Student: The target is a pentapeptide repeat-containing protein from Methanomicrobiales.

Target sequence: MADEEQVKAIKEGVDVWNKWKELNPRKRPDLRGAHLNGLNLEGINLNGARLDEADFEFSILRKANFAGASLVKANLSNTDLSEAVLINANLTGARLTNIKTTRADFRGANLTGADVRQVKRG

Starting minibinder: QESPEYKEVKRLYGKANMEDDKALYLRMMKKLLAKAQRFKSETSDPVAALEFQHAINFFKQSIARKEAQ

The predicted pose of the binder on its target:
């Protein structure tokens, strides 16, 4: 289950969250099942985060760092992932319909069972 | 369970998202924003209202970004 103080920090602003992560480099974010819908999260650093079943629907995720994150069954549908980094992310069973992936990096990501209908690559 | 109106908003967004022409994209997105705003104002279901608000937030930001390009 998501750490409610971490969810609160994200909702206070990406810069607040990114500063927390910079100051806590050995803590793995725990945002499983978090409701992060309809937010502007451009540039958010979620490197290595536990995001299984998190809901990002209709969030701006441009330049987000999800490298090595666990996003099992997460809802990323209807998001803008332009320039996002998803290197080695676990996206098993994730929902990725209607996403924009312009210059996003999915190298090494596990997309087994992911729903990828209507992806905009350009 | 999602309302038919929310599913329709998502379907229409999927169409706009595939459009490469700036002017047509903006016209489609502005119509979609207005539709989402009307659906939010008409629903008595607070879960549906929140869903429409999430979409409205996204559409407003997407329109602004495209206009600035």
């Amino acid at each position: 289950m998501a750490d409610e103080e971490q969810v609160k920090a994200i909702k206070e602003g990406v810069d607040v969250w990114n500063k927390w992560k910079e100051l806590n480099p050995r803590k793995r974010p725990d945002l499983r099942g978090a409701h992060l819908n309809g937010l502007n999260l451009e540039g958010i650093n979620l490197n290595g985060a536990r995001l299984d079943e998190a809901d990002f629907e209709f969030s701006i995720l441009r330049k987000a760092n999800f490298a090595g994150a666990s996003l099992v069954k997460a809802n990323l549908s209807n998001t803008d992932l332009s320039e996002a980094v998803l290197i080695n992310a676990n996206l098993t069973g994730a929902r990725l319909t209607n996403i924009k992936t312009t210059r996003a990096d999915f190298r090494g990501a596990n997309l087994t069972g992911a729903d990828v209908r209507q992806v905009k690559r350009g | 369970q999602e309302s038919p109106e929310y599913k329709e908003v998502k379907r229409l967004y999927g169409k706009a998202n595939m459009e490469d022409d700036k002017a047509l994209y903006l016209r489609m997105m502005k119509k979609l924003l207005a539709k989402a705003q009307r659906f939010k104002s008409e629903t008595s279901d607070p879960v549906a209202a929140l869903e429409f608000q999430h979409a409205i937030n996204f559409f407003k930001q997407s329109i602004a970004r495209k206009e600035a390009q």

Tutor: All the structures and binding outcomes here are computed predictions, not measurements.

Student: The binder's Ala55 rests against target Phe58, while its Arg65 forms a salt bridge with target Glu42 and lies against target Arg62. What do leucine in place of Ala55 and glutamine in place of Arg65 do to binding?

Tutor: They greatly impair predicted binding. Leu55 and Gln65 still touch target Phe58 and Arg62 respectively, but the salt bridge goes, and binder Lys10, Phe58 and Phe59 each lose some packing. The bulkier leucine may shift the fit, though the swaps cannot be separated. The starting design remains the parent, the best design so far.

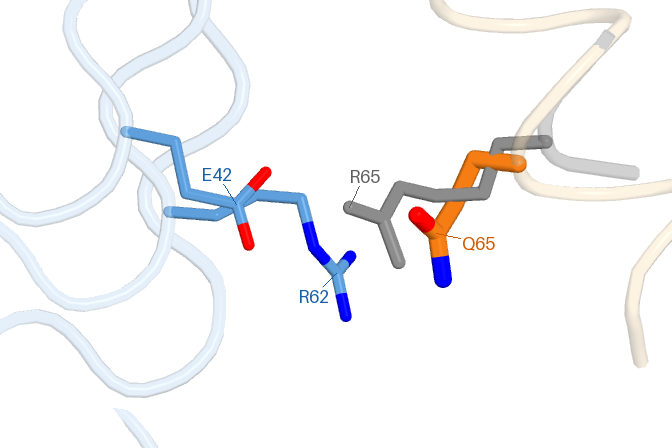
Glutamine in place of binder Arg65, with the old side chain gray, the new one orange, and target Glu42 and Arg62 blue. Throughout, dashed lines are the polar contacts of just the one model drawn; only those that persist from model to model count as bonds in the text.

Student: Binder Gly14, in the first helix, only grazes target Asn98 and Gln118. Is a variant with glutamine in its place worse than the parent?

Tutor: Yes, it is predicted to be far worse. Gln14 contacts both and hydrogen-bonds to Gln118, but binder Asn17 loses its bond to the target backbone, and binder Lys10 and Met18 lose packing. There may be too little room for a long side chain.

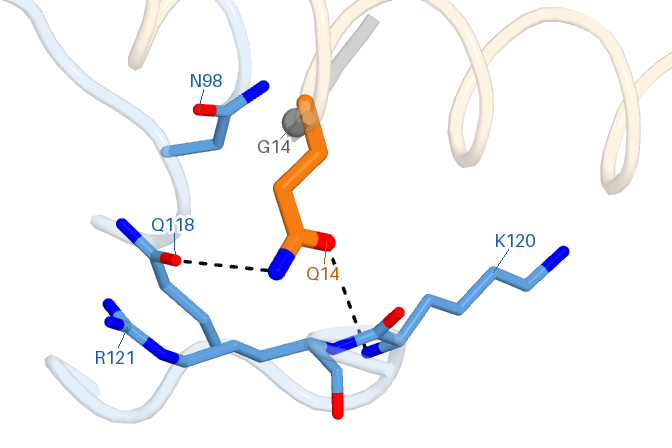
Glutamine in place of binder Gly14, with target Asn98, Gln118, Lys120 and Arg121.

Student: How is binding affected by histidine in place of Arg65, the third-helix residue beside target Glu42 and Arg62?

Tutor: Positively, in the predictions, and this becomes the parent. His65 gives up the salt bridge but stays against target Arg62. Histidine is mostly neutral, so relief from repulsion between the arginines plausibly outweighs that loss.

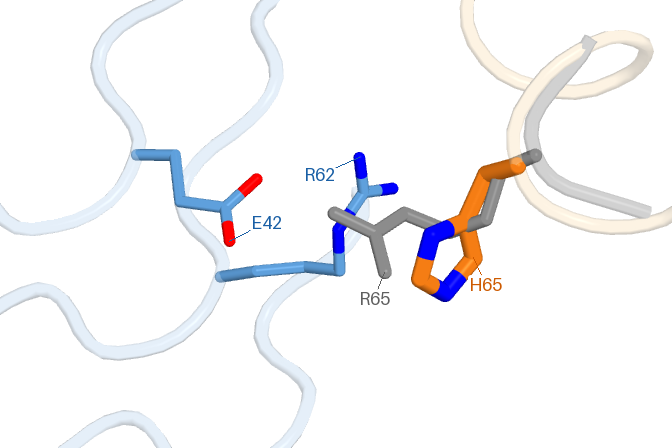
Histidine in place of binder Arg65, with target Glu42 and Arg62.

Student: Binder Lys7 has no lasting target contact, while Gln61 touches target Ile60 and hydrogen-bonds to target Asn40. My colleague thinks leucine in place of Lys7 with asparagine in place of Gln61 weakens binding. Is that true?

Tutor: No, predicted binding is stronger, and both swaps are carried forward. Asn61 keeps the Ile60 contact and bonds to target Arg62 instead of Asn40, while binder Phe58 now reaches target Asn78. The shorter amide may let the helix settle closer, but this pair alone cannot assign credit.

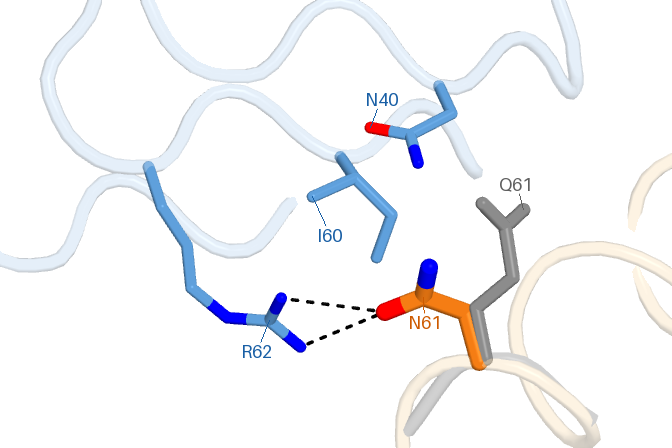
Asparagine in place of binder Gln61, with target Asn40, Ile60 and Arg62.

Student: Phe39, in the binder's second helix, makes no regular contact with the target. Explain what leucine in its place does.

Tutor: It leaves predicted binding about unchanged, so the parent stays. Leu39 does not engage the target either. Binder Tyr6 loses its hydrogen bond to target Glu57, apparently at little cost.

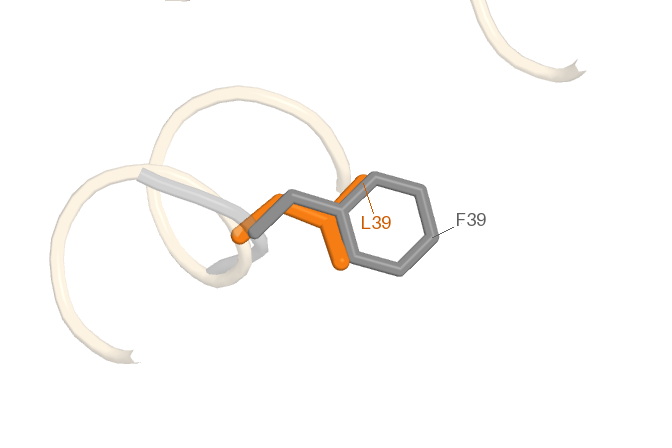
Leucine in place of binder Phe39, with no target residue near enough to draw.

Student: Besides bonding to target Glu57, binder Tyr6 leans on target Phe58. Is the variant with phenylalanine in place of Tyr6 worse?

Tutor: No, it is predicted to be equivalent, and the parent is kept. The ring still meets target Phe58 while the hydrogen bond disappears, suggesting that the hydroxyl adds little.

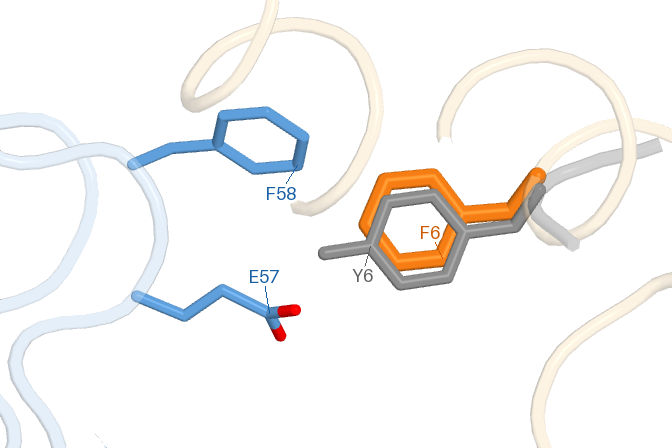
Phenylalanine in place of binder Tyr6, with target Glu57 and Phe58.

Student: Binder Asn61 contacts target Ile60 and Arg62, and binder His65 also touches Arg62. How is binding affected by restoring glutamine in place of Asn61 and arginine in place of His65?

Tutor: Negatively, by prediction, so neither is kept. The bond to target Asn40 and the bridge to target Glu42 return, but so does the positive charge beside target Arg62, and binder Phe58 leaves target Asn78. Accommodating Arg62 seems to matter more than regaining those bonds.

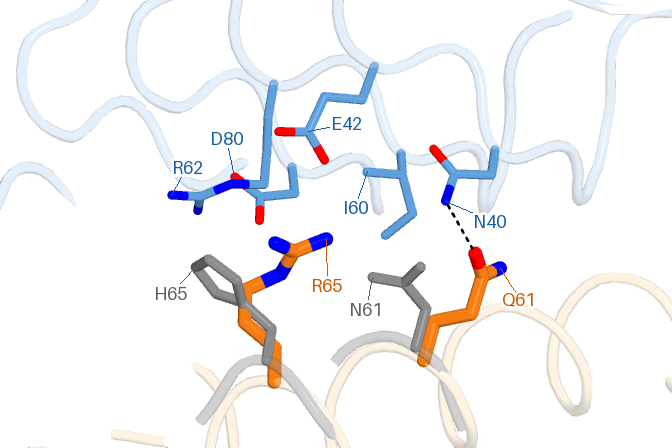
Glutamine and arginine in place of binder Asn61 and His65, with target Asn40, Glu42, Ile60, Arg62 and Asp80.

Student: Binder Lys10 forms a salt bridge with target Glu57, lies against target Phe58, and bonds through its backbone to target Asn98. Is my colleague right that tyrosine in place of Lys10 binds more poorly?

Tutor: Yes, predicted binding is far poorer, and the swap is dropped. Tyr10 keeps the backbone bond and touches target Asn78, Thr97 and Asn98, but abandons Glu57 and Phe58. Lysine probably suits this spot by offering a charged tip to the acid and a hydrocarbon stem to the ring.

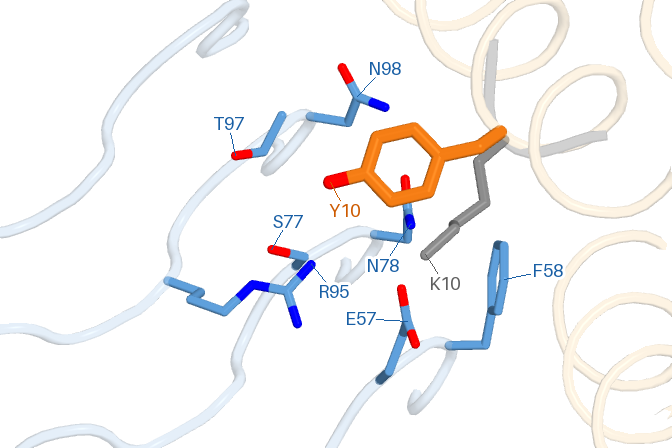
Tyrosine in place of binder Lys10, with target residues including Glu57, Phe58, Asn78, Thr97 and Asn98.

Student: His54, in the binder's third helix, sits against target loop residues Asn37 and Gly38. Explain what glutamate in its place does.

Tutor: It severely impairs modelled binding, so histidine stays. Glu54 keeps both contacts and even bonds to target His35. Binder Tyr6 loses its hydrogen bond, but that was tolerated earlier, so the contacts don't explain the drop. Partly burying a negative charge is one possible cost.

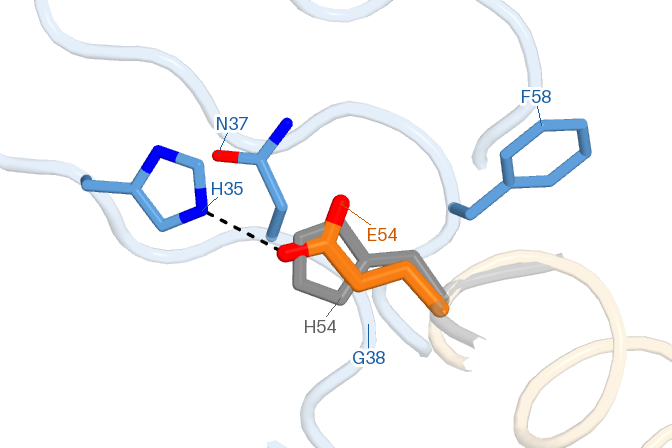
Glutamate in place of binder His54, with target His35, Asn37, Gly38 and Phe58.

Student: Binder Lys15 just brushes target Gln118. Is the variant with glutamine in place of Lys15 worse than the parent?

Tutor: No, the prediction is about the same, and the parent stands. Gln15 makes no persistent contact, so this position seems peripheral.

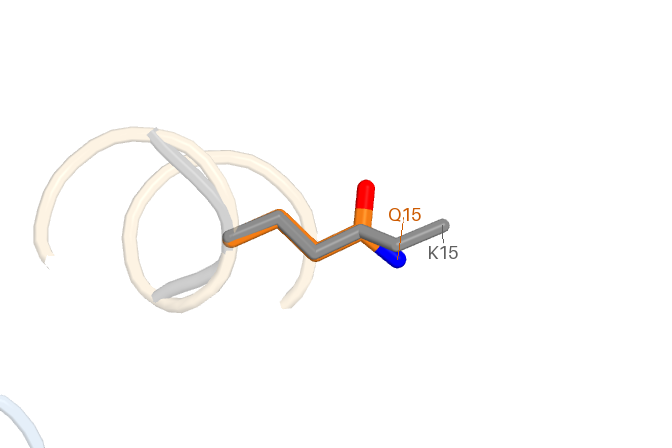
Glutamine in place of binder Lys15, with no target residue in drawing range.

Student: Binder His54 touches target Asn37 and Gly38, and binder Lys66 sits near the similarly charged target Lys100. How is binding affected by glutamine in place of His54 plus tyrosine in place of Lys66?

Tutor: It isn't, really, according to the predictions, and neither is adopted. Gln54 keeps the loop contacts, while Tyr66 lies against target Lys100 and bonds to target Asp80. Binder Asn17 gains a bond to Lys100, but binder Tyr6, Lys10 and Phe58 lose interactions. Gains and losses may cancel.

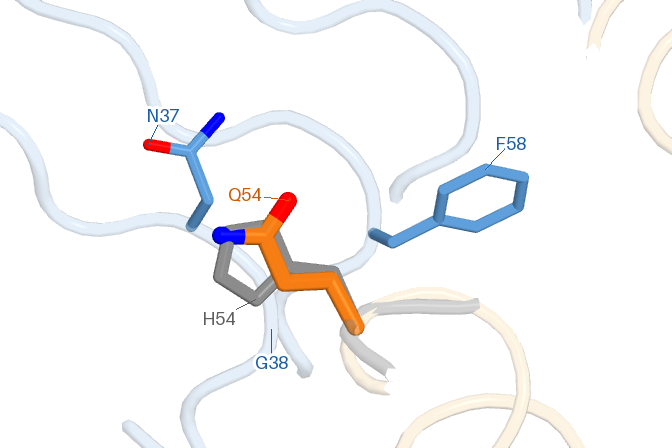
Glutamine in place of binder His54, with target Asn37, Gly38 and Phe58.

Student: Binder Asn61 touches target Ile60 and bonds to target Arg62. My colleague expects weaker binding with glutamine in place of Asn61 on its own. What is your opinion?

Tutor: The prediction agrees with your colleague, so asparagine stays. Gln61 bonds to target Asn40 rather than Arg62, and binder Phe58 again loses target Asn78. This isolates the benefit of asparagine, which probably comes from its shorter reach, since both side chains are amides.

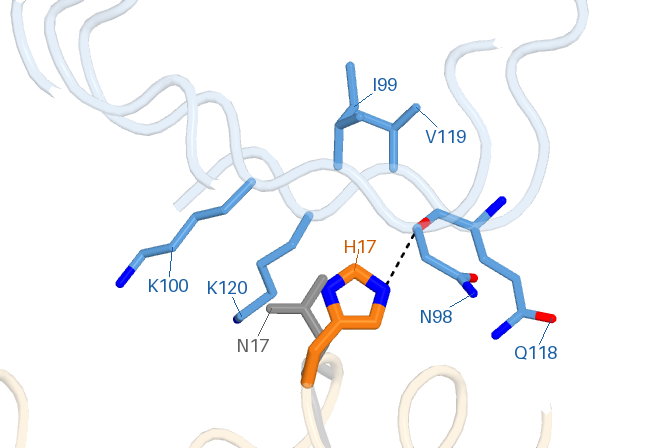
Histidine in place of binder Asn17, with target Asn98, Gln118 and Lys120.

Student: Binder Asn17 hydrogen-bonds to the backbone of target Asn98. Explain what histidine in place of Asn17 does.

Tutor: It leaves computed binding essentially unchanged, and the parent is retained. His17 touches target Asn98 and Lys120 and bonds to the backbone of target Gln118. One backbone bond seems able to substitute for another.

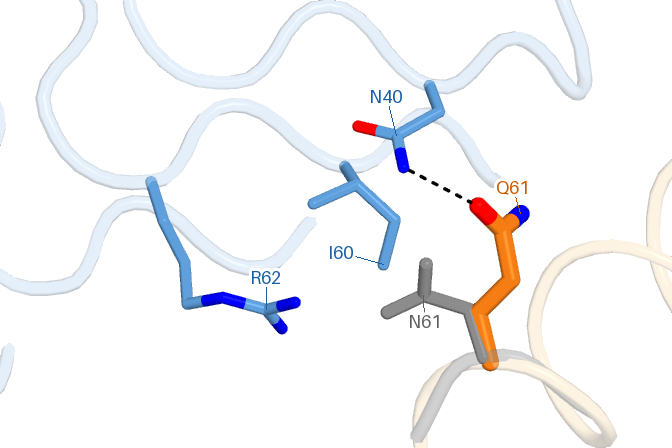
Glutamine in place of binder Asn61, with target Asn40, Ile60 and Arg62.

Student: Binder Ser62 scarcely reaches target Ile60. Is the variant with glutamine in place of Ser62 worse?

Tutor: No, it is predicted to be equivalent, and is not carried forward. Gln62 contacts target Ile60 and Asp80 and hydrogen-bonds to target Arg62 and Asp80. Those bonds may only repay the cost of shedding water and restraining a flexible side chain.

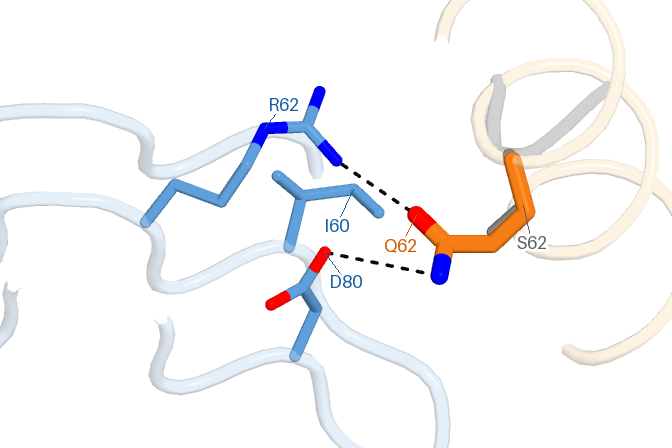
Glutamine in place of binder Ser62, with target Ile60, Arg62 and Asp80.

Student: How is binding affected by glycine in place of Lys10, whose side chain meets target Glu57 and Phe58?

Tutor: Negatively, as modelled, so lysine remains. The backbone bond to target Asn98 survives, but the salt bridge and ring contact vanish. Tyrosine loses the same interactions, which points to their importance. Glycine may also loosen the helix.

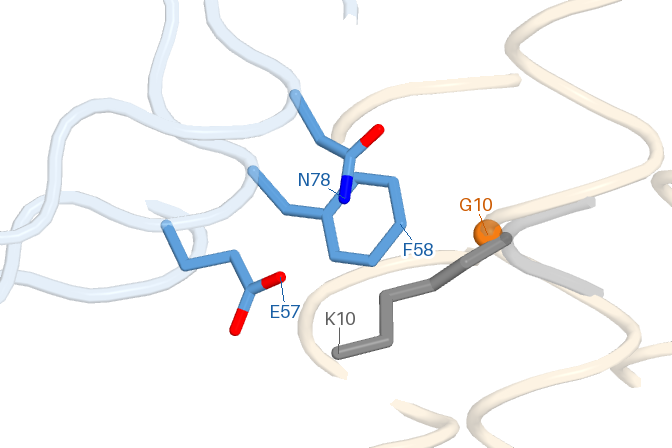
Glycine in place of binder Lys10, with target Glu57, Phe58 and Asn78.

Student: Binder Phe59 rests against target Phe58. Is it true, as my colleague thinks, that methionine in place of Phe59 binds more poorly?

Tutor: Yes, that is the prediction, and the parent is unchanged. Met59 has no stable hold on the target. A flexible chain, although hydrophobic, probably cannot replace the fit between aromatic rings.

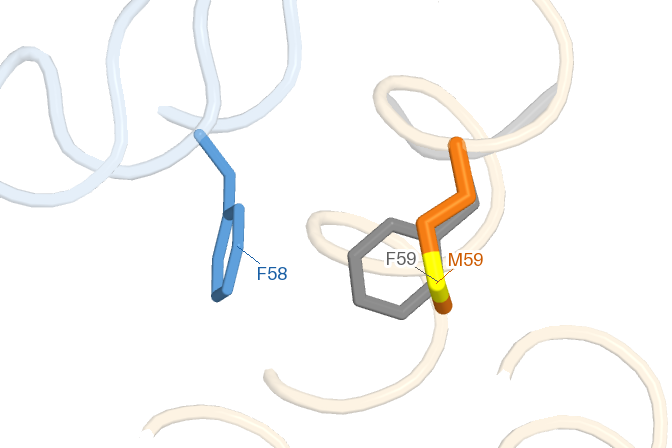
Methionine in place of binder Phe59, with target Phe58.

Student: Glu51, in the binder's third helix, has no consistent target contact. Explain what arginine in its place does.

Tutor: It enhances predicted binding, and this variant becomes the parent. Arg51 has no consistent contact either, although binder Asn17 gains a bond to the backbone of target Ile99. Local contacts don't explain the gain; the charge reversal might act through longer-range electrostatics or a small shift in pose.

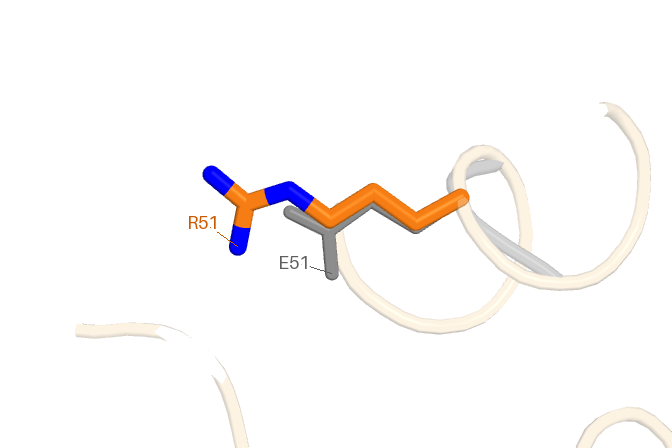
Arginine in place of binder Glu51, with no target residue close enough to show.

Student: Binder Tyr13 lies against target Asn78 and Asn98. Is the variant with tryptophan in place of Tyr13 worse?

Tutor: No, predicted binding is comparable, so tyrosine stays. Trp13 keeps those contacts, reaches target Phe58 and bonds to the backbone of target Asn98. Binder Asn17 loses its own bond to that backbone, so this looks like an even trade.

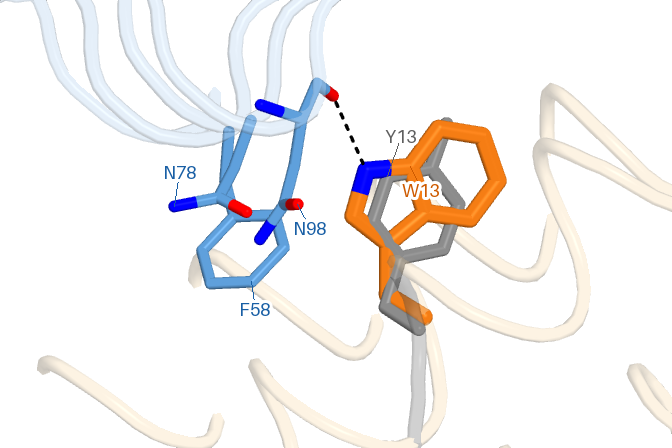
Tryptophan in place of binder Tyr13, with target Phe58, Asn78 and Asn98.

Student: Binder Lys10 engages target Glu57, Phe58, Asn78 and Asn98. The binder's own Phe58 spans target Phe58, Ser59, Ile60, Asn78, Thr79 and Asp80. How is binding affected by isoleucine in place of Lys10 with valine in place of Phe58?

Tutor: Very negatively, in the predictions, and both are dropped. The variant cannot be placed reliably on the target, so its contacts are unknown. Removing both the lysine's charge and a broadly contacting ring probably undermines the interface, but their shares cannot be separated.

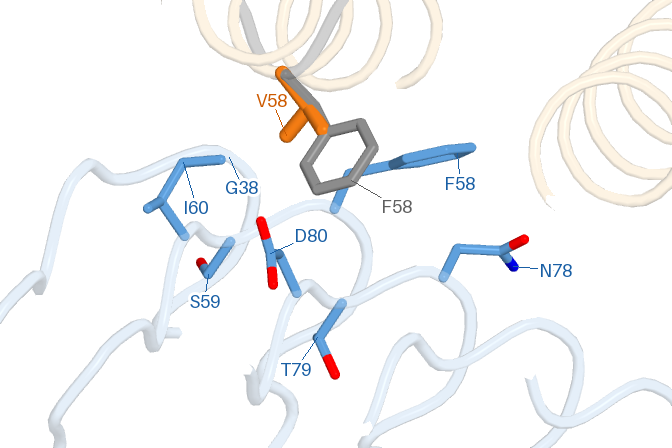
Valine in place of binder Phe58, overlaid on the parent's pose, with target residues including Phe58, Ile60, Asn78 and Asp80.

Student: Which design comes out best overall?

Tutor: The one with leucine in place of Lys7, arginine in place of Glu51, asparagine in place of Gln61 and histidine in place of Arg65. It is predicted to bind far better than the start, with a confidently modelled interface.

Final sequence: QESPEYLEVKRLYGKANMEDDKALYLRMMKKLLAKAQRFKSETSDPVAALRFQHAINFFKNSIAHKEAQ

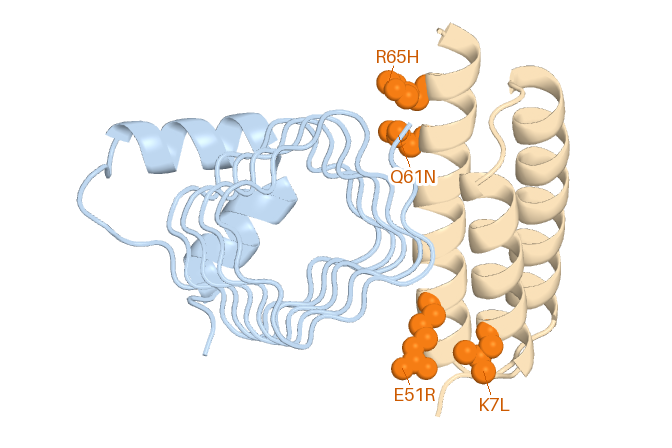
The final complex, with the target pale blue, the binder pale orange, and side chains that differ from the start as orange spheres.

Student: What does this target want from a binder?

Tutor: The predictions favor laying the first and third helices across the target's loops, surrounding target Phe58 with binder Tyr6, Lys10, Ala55, Phe58 and Phe59. They favor lysine at binder position 10 to pair with target Glu57, and an aromatic ring at 59 and probably 58. Beside target Arg62, they prefer the short amide of asparagine at 61 and histidine over arginine at 65. Arginine at 51 helps for unclear reasons, while leucine at 7 has no demonstrated benefit of its own.

Binder positions 6 and 13 accept the other aromatic rings tried, and 17 accepts histidine as a partner for the target backbone. The predictions argue against glutamate at 54, a long side chain at 14 and, less certainly, extra bulk at 55. They give little reward for merely adding hydrogen bonds, and favor side chains whose length and charge preserve the existing fit.